The site on archaeal translation initiation factor 1A asked a binder to handle mixed chemistry: nonpolar side chains lay among acids, amides and an arginine, across strands and loops. Covering such a surface sheds water from the nonpolar groups, but can also leave polar ones without partners. All structures and binding effects here were computed, not measured, and may be mistaken.

Target sequence: MGKNEGRTHDSRRGAPVSYQTKMPNNGEVVGRVSKIVGSTRFLVDCSDGNQRLCIIPGRLRRRFWIKENDVVLVKPWSVQANERGDIVWRYSLMDISKLKNMNMIS

Starting nanobody: EVQLVESGGRLVRTGGSLRLSCAASGFTSSINEIGWFRQAPGKEREVVAAITWRAGFTWHADFVKGRFTISRDNAKNTVYLQMNSLKPEDTAVYYCAARVTSGTGYGPELFGYWGQGTQVTVSS

Co-folded model of the target and the binder:
Amino acid sequence: MGKNEGRTHDSRRGAPVSYQTKMPNNGEVVGRVSKIVGSTRFLVDCSDGNQRLCIIPGRLRRRFWIKENDVVLVKPWSVQANERGDIVWRYSLMDISKLKNMNMIS
Amino acid sequence: EVQLVESGGRLVRTGGSLRLSCAASGFTSSINEIGWFRQAPGKEREVVAAITWRAGFTWHADFVKGRFTISRDNAKNTVYLQMNSLKPEDTAVYYCAARVTSGTGYGPELFGYWGQGTQVTVSS
Repeated sequence: MGKNEGRTHDSRRGAPVSYQTKMPNNGEVVGRVSKIVGSTRFLVDCSDGNQRLCIIPGRLRRRFWIKENDVVLVKPWSVQANERGDIVWRYSLMDISKLKNMNMIS
Repeated sequence: EVQLVESGGRLVRTGGSLRLSCAASGFTSSINEIGWFRQAPGKEREVVAAITWRAGFTWHADFVKGRFTISRDNAKNTVYLQMNSLKPEDTAVYYCAARVTSGTGYGPELFGYWGQGTQVTVSS
């Protein structure tokens, strides 16, 4: 639980630290899961117009339960970059509301 | 094999609002992206906004940001352009267009299917 005031997140509590939605950088794209094709494999329709077969890395698999229509952050692979990628984040409903308010998703 | 029909264009006063519709039919599963374009007399066709067909990610040209919003009704195969705070400079024929290819960019040459256009006129 957080610290009192003006503090960055640590393990404490009073007023919440300012929330920021993760935004794509360095070649990342936003995507929407169109199909679950395996326990760690997903077809994702991405904001750059590509559909990618994506995996969720093992370190994230326990953190995120990915389902159809979830909005995710995708890092394309260095090879087959238009066809393959890693899921590196799942957006919460609050994040999705913010993306809608920014006119990035309908 | 994809057909697009625009509707909703009319005369409005400066500051007014208008919603355009683009109804898609035919082989709509092939559509990757829908864009709205406009063409004023004597000018080249220019992209206004675009939406990815399946996932609903949107893009808007800088000259319309904050005033126009593209959206899609998933159940109706229809894409909309909500146009607010209209100016005389927005007077043009508005087209919807579909591309079946993927990739970046919004040049008209990337869009293989076009509607017939709908006239928007903004008076002083």

Numbering is sequential along each chain, not by an antibody scheme, and residues are the binder's unless marked as the target's. Each mutant was made from the best design so far, called the reference, and compared with it.

The first mutant carried T101M, at a CDR3 threonine with no lasting target contact. Predicted binding was improved. The methionine found no steady partner either, but nearby S102 and T104 gained hydrogen bonds to target E83 and N82, respectively, suggesting an indirect effect on how the loop lay. This became the reference.

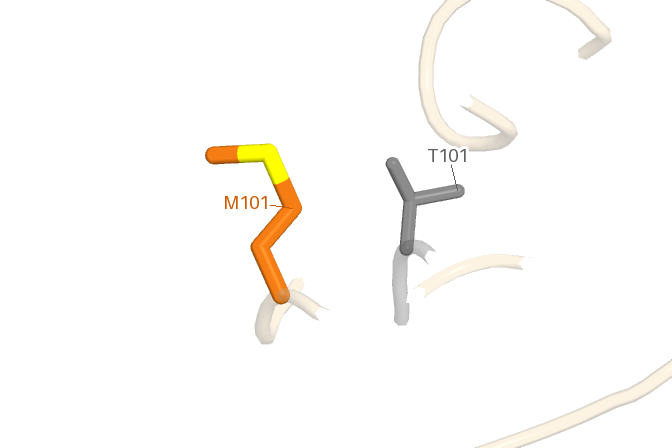
T101M, with no target residue near enough to draw; close-ups show old side chains in gray, new ones in orange and target residues in blue. These views use one predicted model apiece and draw its polar contacts as dashes; the description keeps to bonds found in a majority of the models.

A55R and F57W enlarged two CDR2 residues. A55 had rested against target R32, and F57 against target V30, G31, R32, C46, S47 and I105. Predicted affinity was far lower, and the binder could not be placed reliably. Crowding was a plausible cause, from either change or both.

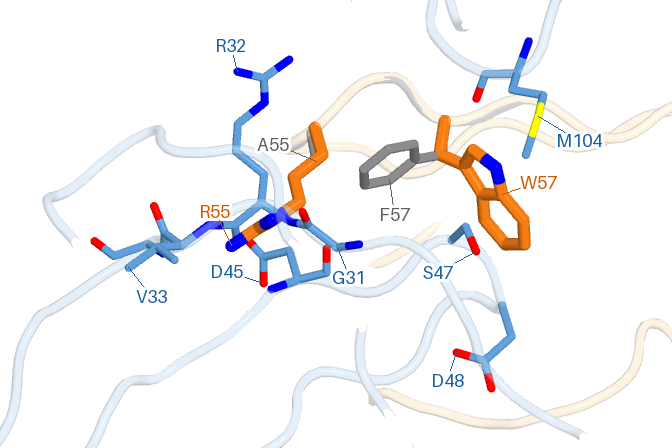
F57W and A55R laid onto the earlier pose, near target G31, R32, D45 and S47.

R54H in CDR2 came with R99Y in CDR3. R54 had formed a salt bridge with target D45, while R99 hydrogen-bonded to target N50 and the backbone of target D48 and G49. By the model, this mutant was much less likely to bind. No dependable complex emerged, perhaps because neither ring could match arginine's reach and hydrogen-bond donors.

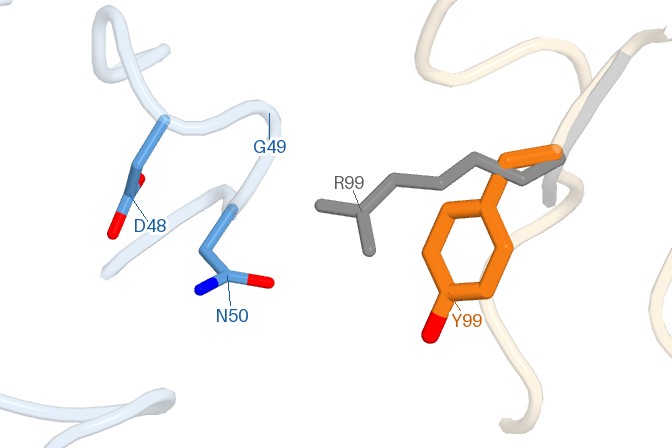
R99Y laid onto the earlier pose, beside target D48, G49 and N50.

E33M replaced a CDR1 glutamate that grazed target S47, D48 and G49, and G103A replaced a CDR3 glycine whose backbone bonded to target N50. The mutant was expected to be a stronger binder. M33 packed against target D48 and A103 kept the backbone bond, while N32 and T52 took over from R99 against target G49. Removing a negative charge beside an aspartate probably helped, though this pair did not separate the two effects. Both changes were kept.

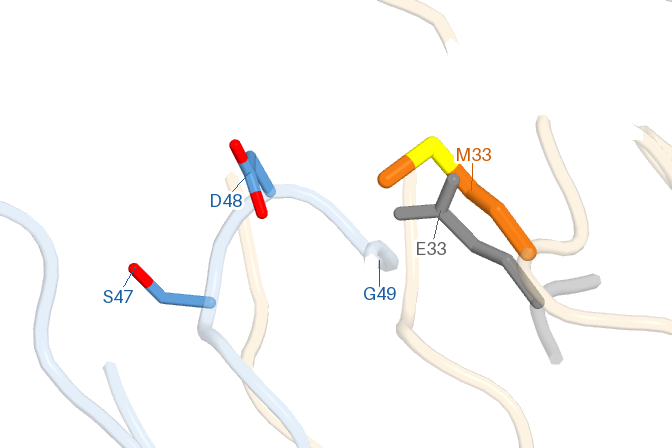
E33M with target S47, D48 and G49.

F57S removed the CDR2 ring that lay against target V30, G31, R32, C46, S47 and I105. Predicted binding was sharply reduced, with no trustworthy binding geometry. A small polar serine presumably could not cover this largely nonpolar patch, which pointed to F57 as an anchor.

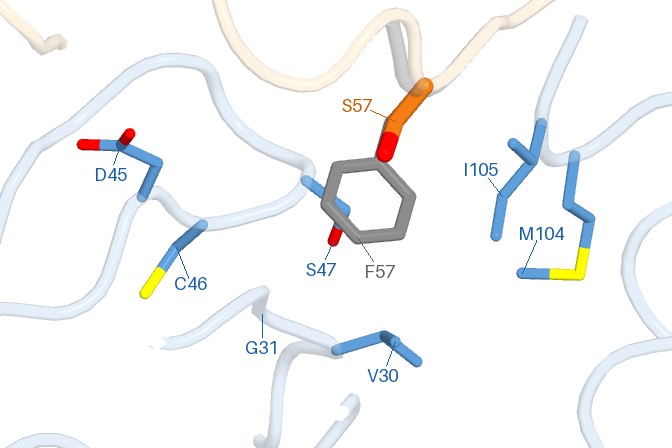
F57S laid onto the earlier pose, among target V30, G31, C46 and I105.

N32R and G56R added two arginines. In CDR1, N32 had packed against target G49; in CDR2, G56 had shared a backbone hydrogen bond with target S106. Predicted affinity was higher. Binder R32 only skimmed the target, and R56 kept the backbone bond. F57 gained target V71 and T58 gained target S106, while some packing on target D45, C46 and G49 was lost. The benefit may have come from this reseating or from added positive charge near the site's acids. Both changes entered the reference.

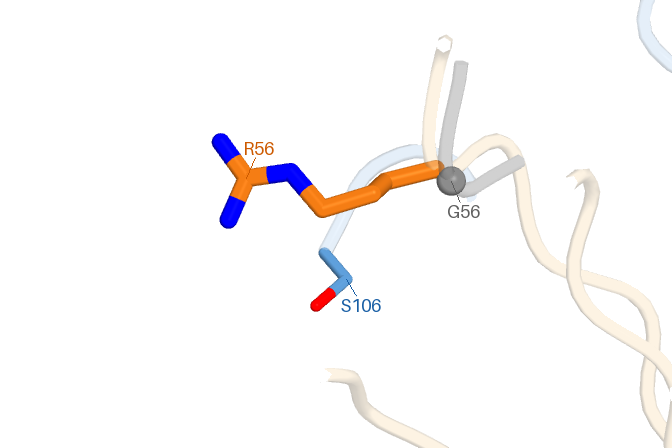
G56R beside target S106.

In CDR3, T104S altered a residue hydrogen-bonded to target N82, and L110N one with no regular partner. Predicted binding was essentially unchanged. Serine kept the bond, presumably through the hydroxyl it shares with threonine, and N110 stayed out of contact. Neither change was adopted.

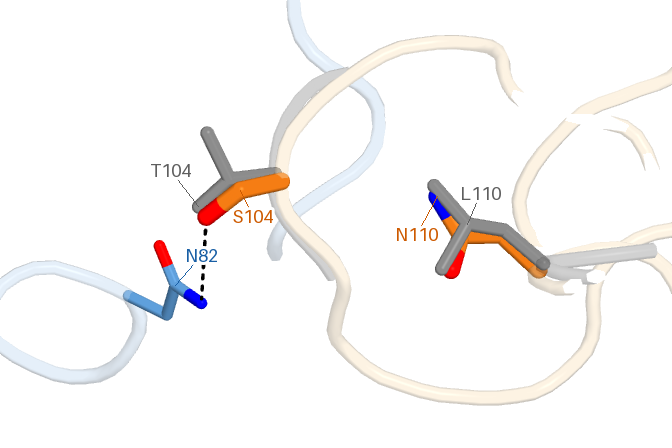
T104S and L110N, with target N82.

R32K changed the binder arginine that brushed target G49, N50 and Q51, while F57Y added a hydroxyl to the ring lying on target V30, V71, I105 and their neighbours. A much weaker binder was expected, and its placement was uncertain. Burying a hydroxyl in a nonpolar patch seemed the likelier cause, but the lysine could not be excluded.

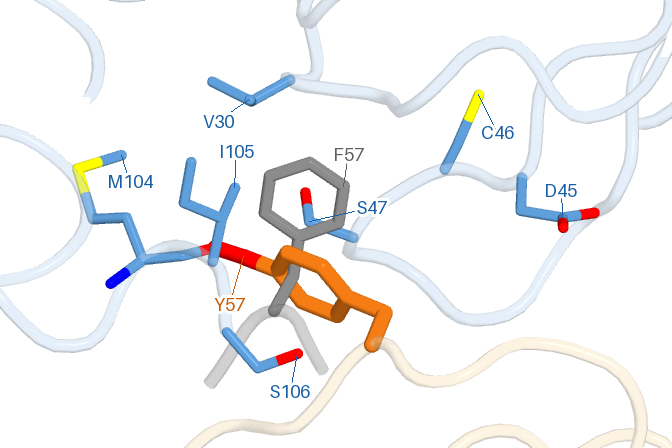
F57Y among target V30, C46, S47 and I105.

A55R was next paired with Y106N in CDR3. A55 had lightly touched target R32 and D45, and Y106 target S47. Predicted affinity was much lower, even though R55 made a salt bridge with target D45. N106 had no steady contact, F57 lost target V71, T58 lost its packing on target S106, and R56 sat near the like charge of target R32. The new ion pair apparently could not make up for the disturbance around it.

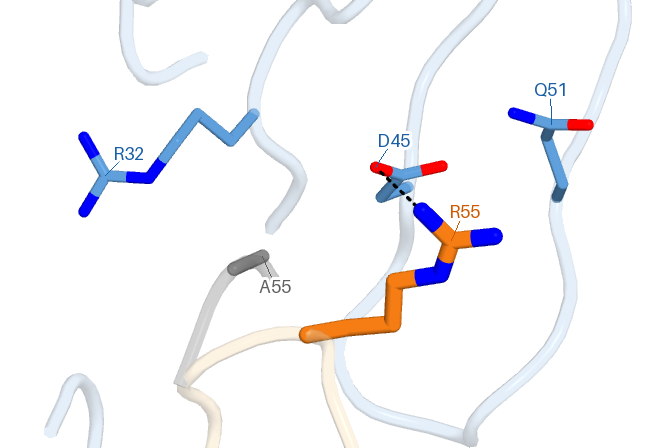
A55R with target R32, D45 and Q51.

M33E restored glutamate where methionine had packed against target D48. The model made this mutant far less likely to bind and gave it no reliable position. This single reversal showed that residue 33 mattered in its own right, probably because a carboxylate there repelled the target aspartate.

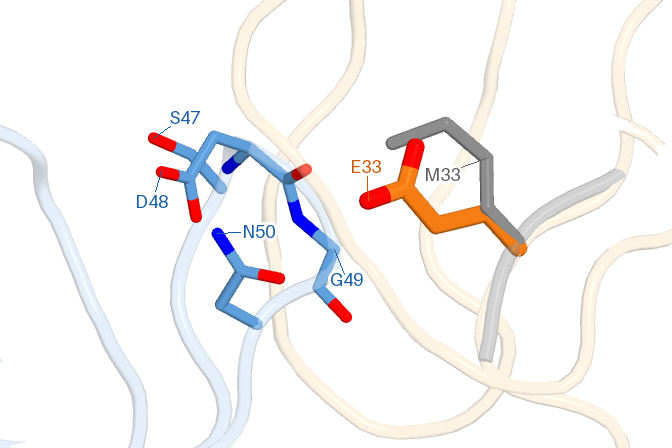
M33E laid onto the earlier pose, near target S47, D48 and G49.

A103P and T104R changed CDR3 neighbours that hydrogen-bonded to target N50 and N82, respectively. Predicted binding was greatly reduced. Both bonds disappeared, the first perhaps because proline has no backbone NH. R104 instead bonded to the backbone of target G27 and formed a salt bridge with target D48, but came close to target R52, whose charge may have offset those gains.

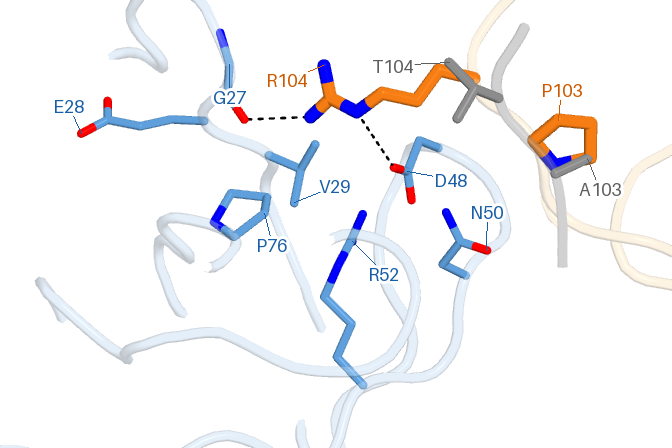
T104R and A103P with target G27, D48, N50 and R52.

T104S was then tried alone, at the threonine bonded to target N82. Predicted affinity stayed about the same. The bond survived again, suggesting that threonine's methyl group added little, and the reference was retained.

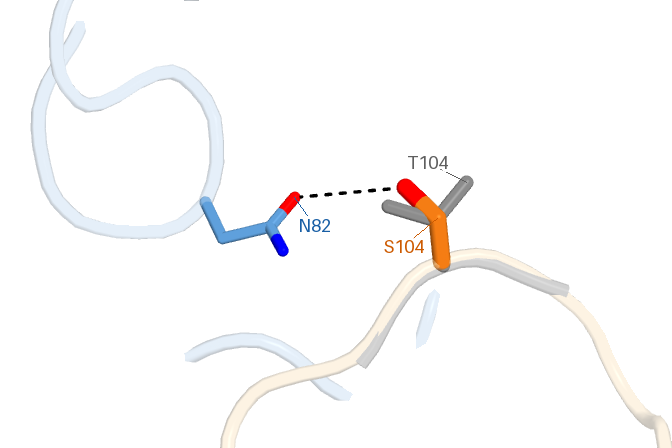
T104S beside target N82.

A103H and Y106H put histidines in place of the alanine whose backbone bonded to target N50 and the tyrosine that grazed target S47. This mutant was expected to be a weaker binder. H103 kept its bond, but H106 had no steady partner and T104 lost target N82. Extra bulk at 103 may have displaced its neighbour.

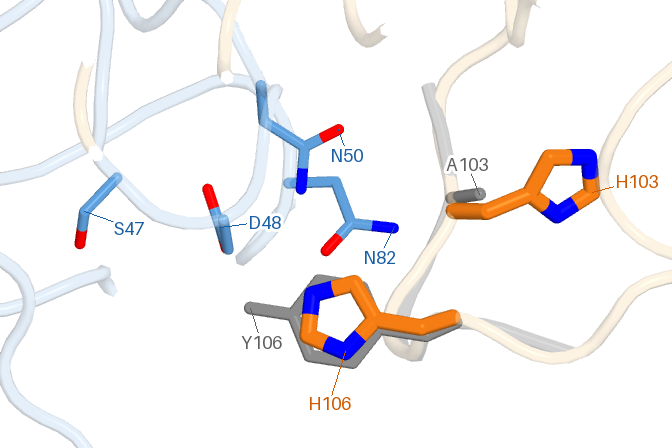
A103H and Y106H with target S47, D48, N50 and N82.

R54T replaced the arginine paired with target D45, and S102V a CDR3 serine now only loosely touching target N50, N82 and E83. By the model, the mutant was about as likely to bind as the reference, which stayed in place. The salt bridge vanished, while V102 packed against target N82. Either the bridge was worth little or the valine compensated.

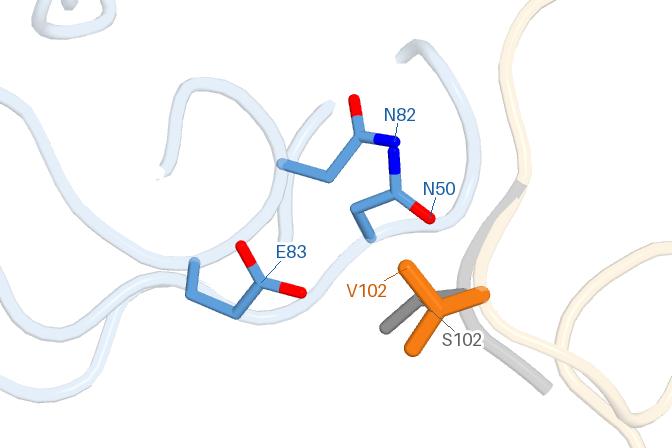
S102V with target N50, N82 and E83.

R99P and A103Y altered two hydrogen-bonding CDR3 residues: R99 had reached the backbone of target D48, and A103 had bonded to target N50. Predicted affinity was far lower. Both bonds were lost, with P99 out of contact and Y103 only brushing the surface. Proline's rigidity, tyrosine's bulk or both may have reshaped the loop.

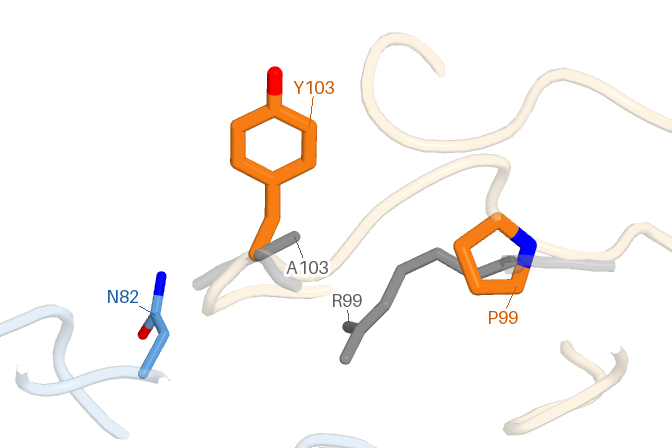
A103Y and R99P near target N82, with the old binder laid onto the new pose.

M33Y replaced the methionine against target D48, and A103T the alanine bonded to target N50. Predicted binding was reduced. Y33 packed against target D48 and G49 and bonded to the backbone of target S47, and T103 kept its bond. However, T104 lost target N82, as it had alongside H103, so a larger residue at 103 was again a possible cause.

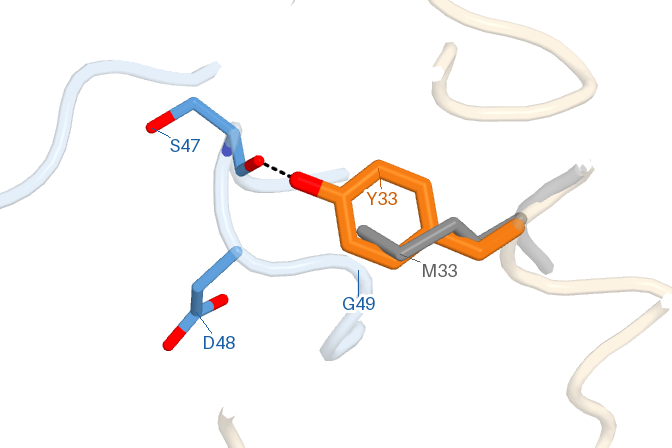
M33Y with target S47, D48 and G49.

R54P and Y106M changed the salt-bridge partner of target D45 and the tyrosine at the edge of target S47. The result was expected to be a far weaker binder. P54 merely grazed target G49, and M106 made no lasting contact. Since the R54T mutant had tolerated losing the bridge, proline's constraint on the CDR2 backbone was a reasonable suspect.

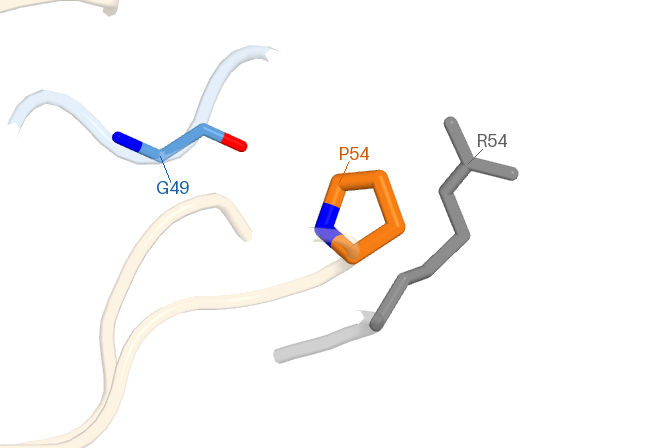
R54P near target G49, with the old binder laid onto the new pose.

A55W put a large ring where alanine lightly touched target R32 and D45. By the model, binding was much less likely. W55 packed against both residues, but F57 lost target V71, as in the A55R and Y106N mutant. Bulk at 55 probably kept F57 from seating fully.

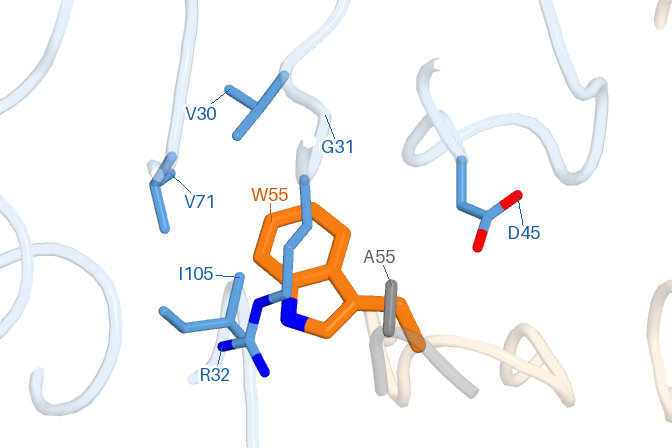
A55W with target R32, D45 and V71.

Y106R and G112A changed the CDR3 tyrosine that skimmed target S47 and a CDR3 glycine with no steady contact. Predicted binding was improved, and both changes were kept. Neither new residue held a target contact, so the contacts offered no direct explanation. Elsewhere, R56 and framework R72 gained hydrogen bonds to target S106 and F57 regained target C46, but the same had happened with T104S alone, without benefit.

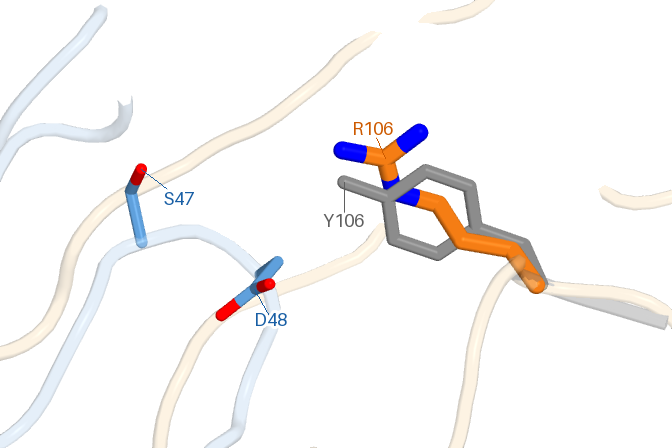
Y106R with target S47 and D48.

That mutant was the best design overall, carrying N32R, E33M, G56R, T101M, G103A, Y106R and G112A. Its predicted affinity was far higher than that of the starting nanobody, and its interface was modelled with confidence.

Final sequence: EVQLVESGGRLVRTGGSLRLSCAASGFTSSIRMIGWFRQAPGKEREVVAAITWRARFTWHADFVKGRFTISRDNAKNTVYLQMNSLKPEDTAVYYCAARVMSATGRGPELFAYWGQGTQVTVSS

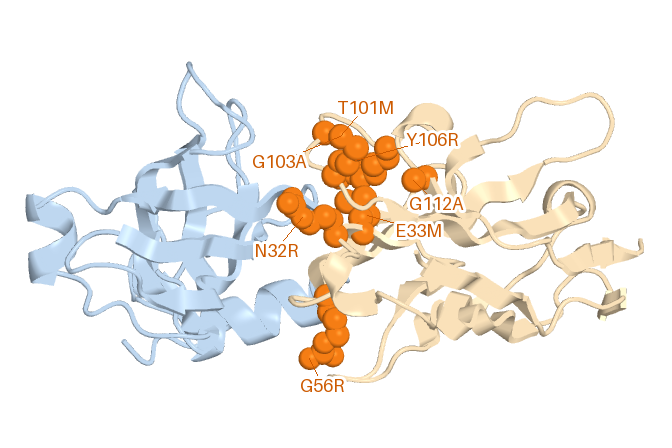
The whole final complex, with the target in pale blue, the binder in pale orange and side chains that differ from the start as orange spheres.

The predictions favored an interface built around phenylalanine at 57, seated on target V30, G31, C46, V71 and I105, with a small alanine at 55 and backbone bonds from 56 and 58 to the target's C-terminal residues. Opposite target D48, they favored an uncharged methionine at 33. In CDR3, the preferred arrangement had arginine at 99 bonding to the target's D48 to N50 stretch, a small residue at 103 and a hydroxyl side chain at 104 for target N82. Methionine at 101 appeared to help indirectly, while arginines at binder 32, 56 and 106 each came in a favorable pair and could not be credited alone.

The predictions argued against an acid at 33, bulk at 55 and serine at 57. With less certainty, because other changes came along, they also disfavored tyrosine or tryptophan at 57, larger residues at 103, and proline at 54, 99 or 103. New salt bridges did not rescue predicted binding when existing packing or hydrogen bonds were lost.